The target is a DUF45 domain-containing protein.

Target sequence: MIATTEEQHLLEKWQKKLCLQEWRIKLVTHLRPEEMSVSNAAGCTDWSESIKTARIEIINPACYGDRIVPFNFEKTLVHELLHLKFSFWCQDEYSVADRLMHQMIDDLARALTEGDSDED

Starting minibinder: GPRWQRARAYGFEGLYYELNPYAREDRREERRILREILNEPSDASDSEKVDRIYRRVVRLYIDKYGLPFLLAFLQ

Predicted complex (target, then binder):
């Protein structure tokens, strides 16, 4: 489903904040799980560095399910944008380095969108 | 046509890493770095702050995990 006007504005805001304006990004939202390119993903980013073009998928909140981490659209969007920002790092998806970089991306997205404050 | 890449399952890594025992102590130090830099009284943009955080956290992991992390990072 094509992103709403509100969702598109949020994408443009964060592209500017992260200096990703050169990226041509198609945002597709409210996807059913079977429509997502990756199983069990809340978000997915496909990109081509040579043409600076990307497609970001975000799951339908109603299909997110009962998970430990509550769904947050803005955080999920920023998480996927950070993958573009660091897209040419860590290509070995089975390494400890890849896992730690994904942890950093998730923590960055949370801090940027929820205001990192006084917690443990 | 152009070459395409995909960030696999990254929407769920937050949940995975919240429960990952290898990551708990690293996450504490990483979050300290995030808080320090994001809350600086400075004119630096969000992008500049994110880049600085990235470099500091990568250094933390290289210092802690050494050669295996460095080799994976360079690839």
């Amino acid at each position: 489903m094509i992103a709403t006007t509100e969702e598109q504005h949020l994408l443009e805001k964060w592209q500017k904040k992260l200096c990703l304006q050169e990226w041509r990004i198609k945002l597709v939202t409210h996807l059913r799980p079977e429509e997502m390119s990756v199983s069990n993903a809340a978000g997915c980013t496909d990109w081509s560095e040579s043409i600076k073009t990307a497609r970001i998928e975000i799951i339908n909140p109603a299909c997110y399910g009962d998970r430990i981490v509550p769904f947050n659209f803005e955080k999920t969007l920023v998480h996927e944008l950070l993958h573009l920002k660091f897209s040419f790092w860590c290509q070995d998806e089975y390494s400890v380095a890849d896992r730690l970089m994904h942890q950093m991306i998730d923590d960055l997205a949370r801090a940027l969108t929820e205001g990192d404050s006084d917690e443990d | 046509g152009p070459r395409w890449q995909r960030a696999r399952a990254y929407g769920f890594e937050g949940l995975y890493y919240e429960l990952n025992p290898y990551a708990r102590e690293d996450r504490r130090e990483e979050r300290r770095i995030l808080r320090e830099i994001l809350n600086e009284p400075s004119d630096a943009s969000d992008s500049e702050k994110v880049d600085r955080i990235y470099r500091r956290v990568v250094r933390l992991y290289i210092d802690k995990y050494g050669l295996p992390f460095l080799l994976a990072f360079l690839q």

All structures and binding effects below were predicted by computation, not measured in a lab.

The first mutant carried E30Y in helix 2, where the glutamate had hydrogen-bonded to the target's Q103 and rested against M104 and D107. Once it was introduced, the predicted interaction weakened. No reliable pose emerged, so a poor fit for the bulky ring is only a guess. The starting design remained the current lead.

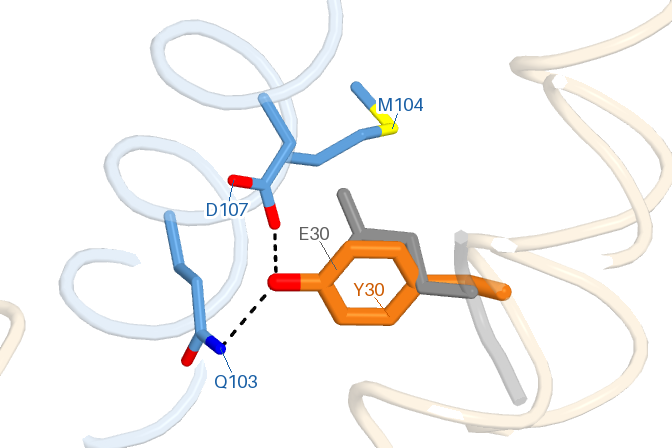
E30Y, with the old side chain gray, the new one orange, and target Q103, M104 and D107 blue. Only one of the repeated predictions is pictured each time, with dashes for its possible hydrogen bonds; only those that persist from model to model count as bonds in the text.

Next came G11Y with R27P. Loop residue G11 had grazed the target's A42, while R27 in helix 2 had touched target Q103 and salt-bridged to D107. In this variant, predicted recognition was poorer than in the current lead. The binder could not be placed confidently; proline may have disturbed the helix, but neither substitution was tested alone.

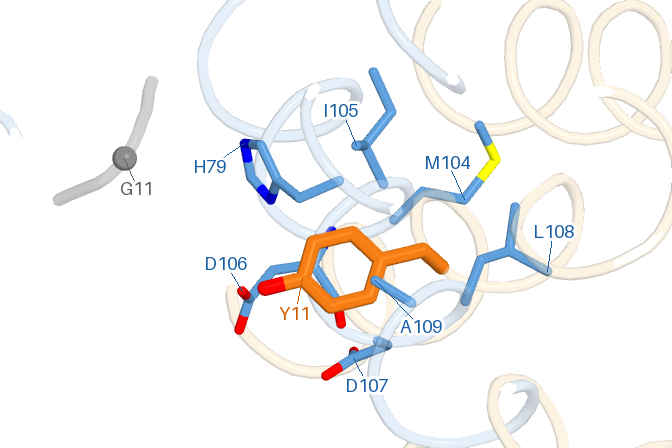
G11Y overlaid on the earlier pose, with target residues including H79, D106 and D107.

Y10S and F73V replaced a loop tyrosine lying against target H102 and a helix 4 phenylalanine against target W89. Given both, the binder was expected to bind about the same, and the pair was not kept. S10 only brushed target H79, but V73 still reached W89, suggesting that neither ring was essential in this pose.

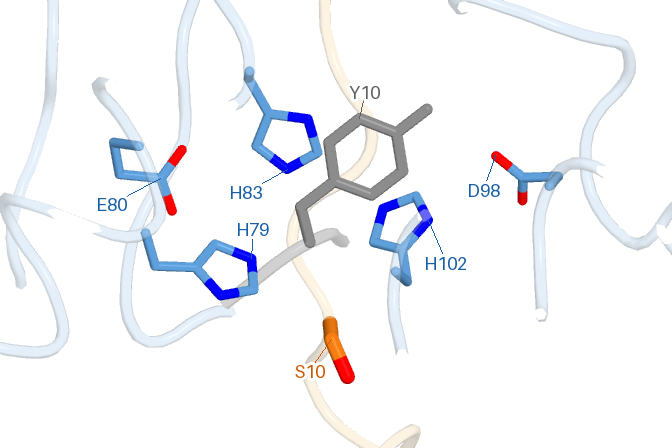
Y10S with target residues including H79 and H102.

R8L was paired with R28K. On the binder's strand, R8 had formed a salt bridge with target E93; R28 in helix 2 had scarcely reached target D120. With these in place, the modelled interaction weakened. There was no trustworthy pose to inspect, though losing a polar partner for E93 may have contributed.

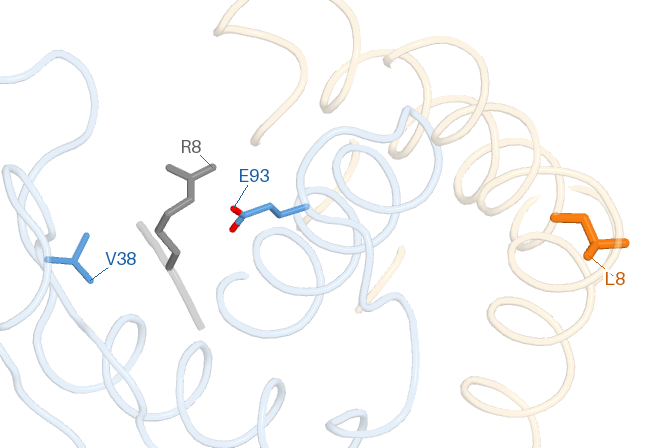
R8L overlaid on the earlier pose, beside target V38 and E93.

Y17H and D46W altered a helix 1 contact with target R99 and a helix 3 salt bridge to target K17. Predicted recognition roughly equalled that of the current lead, which stayed. The histidine made no lasting contact, while the tryptophan lay against target K17 and L112, perhaps offsetting the lost interactions.

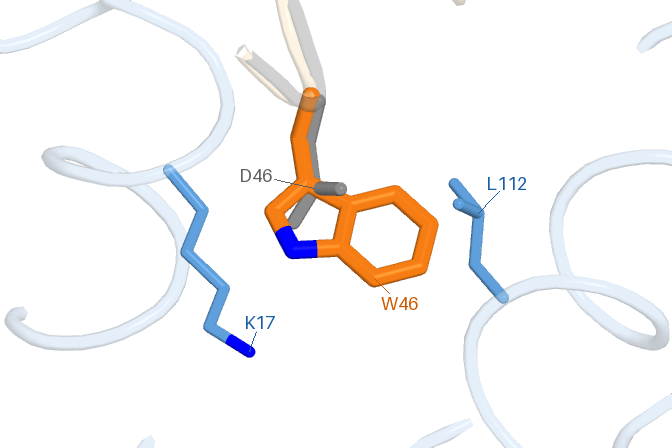
Binder substitution D46W beside target K17 and L112.

Another mutant combined R27P with L34F, both in helix 2. R27 had paired with target D107, and L34 had touched target D107 and L108. This binder was expected to bind worse, and its placement was uncertain. Both proline-containing mutants thus fell behind, which fits helix disruption without proving it.

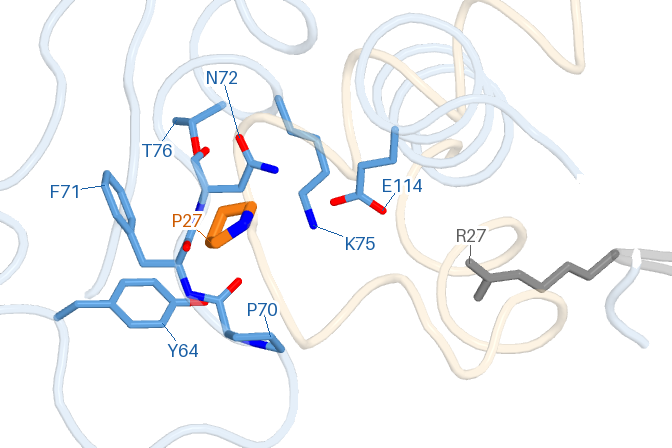
R27P overlaid on the earlier pose, with target residues including F71, N72 and K75.

Y54L and F69E came together. Y54 in helix 3 had contacted the target's F86, W89, M101 and M104, hydrogen-bonding to W89; F69 in helix 4 had touched target A97 and L100. Once both were introduced, the predicted interaction strengthened greatly, and this became the current lead. The binder shifted, putting L54 against target K85 and L108 and E69 against target W89, while its strand gained contacts with target Y94 and H79. Removing aromatic bulk may have let it settle better, but the credit belongs to the pair.

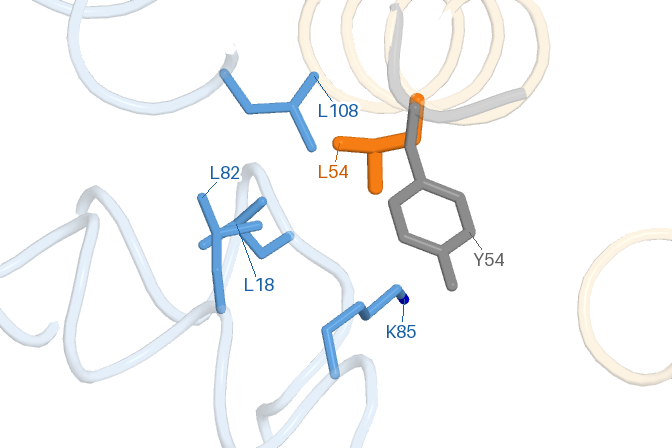
Y54L with target L18, L82, K85 and L108, the old binder overlaid on the new pose.

N20Q lengthened a loop residue that had touched target R99 and hydrogen-bonded to its backbone. In this variant, predicted recognition was poorer than in the current lead. Q20 held no stable contact, the pose moved, and binder A9 lost its backbone bond to target G43. The extra methylene probably put the amide out of position.

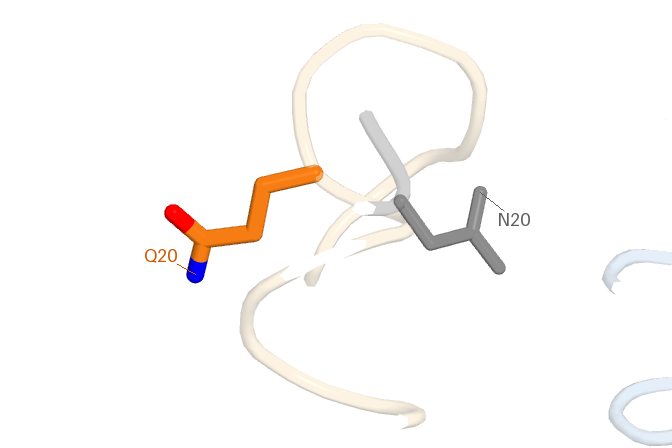
N20Q, the old binder overlaid on the new pose, with no target residue near enough to draw.

A9Y enlarged a strand residue that had sat against target G43 and H79, its backbone bonding to A42, G43 and E80. Given this substitution, the binder was expected to bind better, and it was carried forward. Y9 kept the backbone pairing with target A42 and G43, contacted T76, H79 and D106, and hydrogen-bonded to D106. The ring apparently filled unused space while offering the carboxylate a hydroxyl.

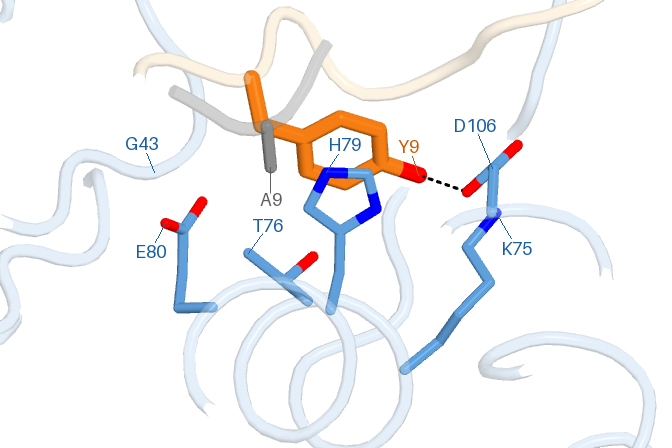
A9Y with target residues including T76, H79 and D106.

F12D changed a loop residue resting on target V69. After the swap, the modelled interaction persisted essentially unaltered, so the current lead stood. D12 still touched V69, suggesting that the ring had added little.

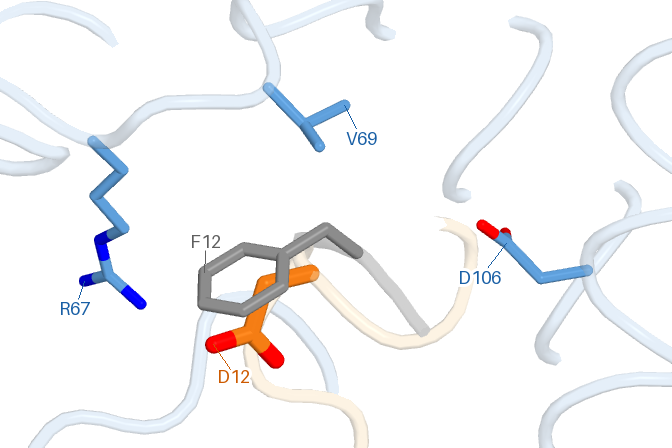
F12D with target R67, V69 and D106.

Y65V replaced a helix 3 tyrosine that had leaned on target L100. Predicted recognition was far poorer than in the current lead. V65 still reached L100, but binder L67 no longer did, and binder Y61 and L34 lost their links to target Q103 and A111, respectively. A short, branched valine, less suited to helices, may have failed to support the surrounding packing.

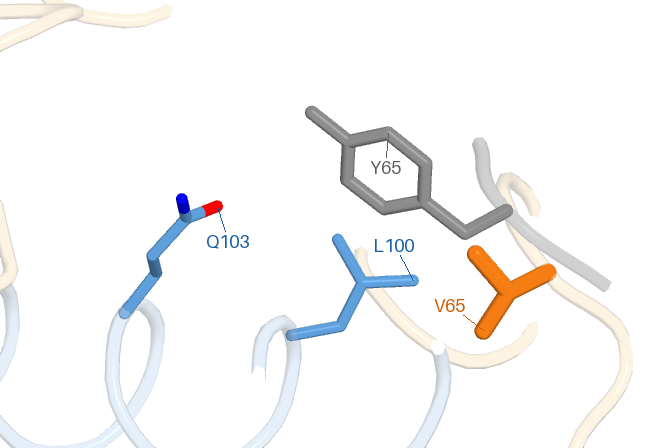
Y65V beside target L100 and Q103.

F73R changed a helix 4 residue that by then lay against the target's K85, F86 and F88. With arginine there, the binder was expected to bind far worse. R73 touched F88 and hydrogen-bonded to its backbone, but left K85 and F86. Since valine had been tolerated, albeit in the earlier pose and a double mutant, nonpolar character seems the likely requirement.

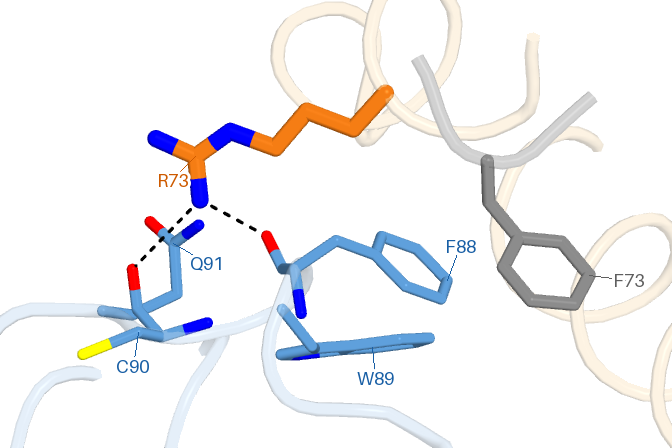
F73R with target F88, W89, C90 and Q91, the old binder overlaid on the new pose.

R24N altered a helix 2 residue that had only skimmed target D120. Once it was made, the predicted interaction was about unchanged, and it was not retained. N24 had no persistent contact, and binder R28 lost a salt bridge to D120, so this acidic tail probably contributed little.

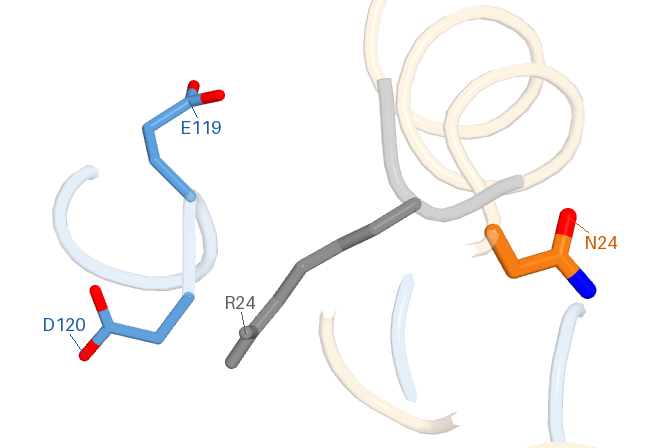
R24N near target E119 and D120.

E13T was combined with Y61H. Loop residue E13 had touched target H102 and D106; Y61 in helix 3 had contacted target M104 and hydrogen-bonded to Q103 and D107. Modelled recognition about matched the current lead's, and neither was kept. T13 added target Q103 to its contacts, while H61 retained only M104. Removing a negative charge near D106 might have balanced the lost hydrogen bonds.

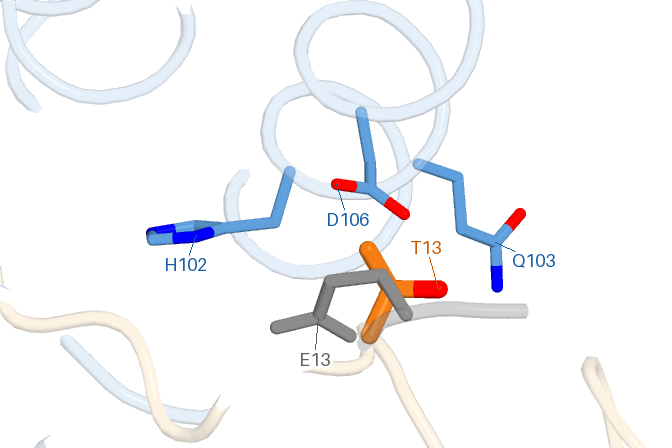
E13T with target H102, Q103 and D106.

L34V shortened a helix 2 side chain that now rested on target A111. Given valine, the binder was expected to bind better, and this became the current lead. V34 reached both A111 and L112, and binder Y17 and D26 gained hydrogen bonds to target D107 and Q103, respectively. The smaller residue plausibly let the helix seat more snugly.

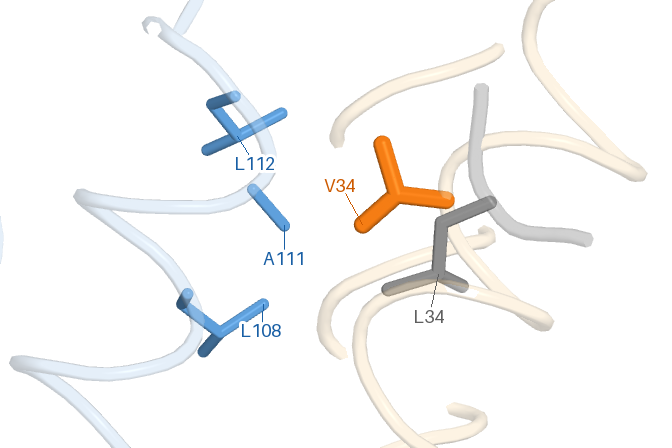
L34V with target L108, A111 and L112.

R8Y replaced the strand arginine that had touched target V38 and salt-bridged to E93. With it introduced, the predicted interaction held about level, leaving the current lead in place. Y8 lay against target V38 and C44 and hydrogen-bonded to E93 and Y94, apparently standing in for the salt bridge in a way leucine could not.

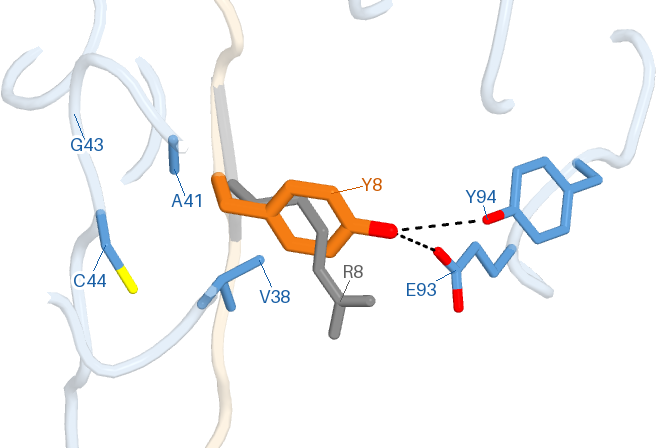
R8Y with target residues including V38, C44, E93 and Y94.

The best design overall carried A9Y, L34V, Y54L and F69E. It had a confidently modelled interface and was predicted to bind far better than the start.

Final sequence: GPRWQRARYYGFEGLYYELNPYAREDRREERRIVREILNEPSDASDSEKVDRILRRVVRLYIDKYGLPELLAFLQ

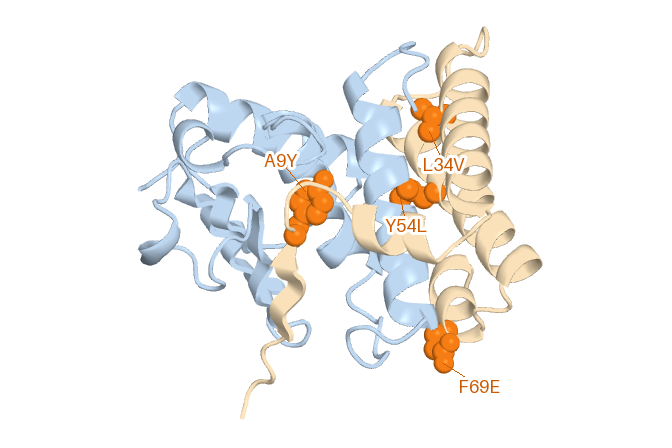
The final complex, target pale blue and binder pale orange, with side chains that differ from the start as orange spheres.

For this target, the predictions favor a binder strand whose positions 5, 7 and 9 pair with the target backbone between A42 and W47. Tyrosine suits position 9, reaching target H79 and D106, and position 8 accepts arginine or tyrosine as a partner for target E93. On the binder's helices, they favor valine at 34 against target A111 and L112, and leucine at 54 against target L82, K85 and L108, the latter tested only with glutamate at 69 beside target W89. They also favor keeping tyrosine at 65 over target L100, a nonpolar residue at 73 by target F86 and F88, and the short asparagine at 20.

The predictions argue against valine at 65 and arginine at 73 most strongly, followed by glutamine at 20 and tyrosine at 30. Proline at 27 is probably best avoided too, although it was only seen in double mutants.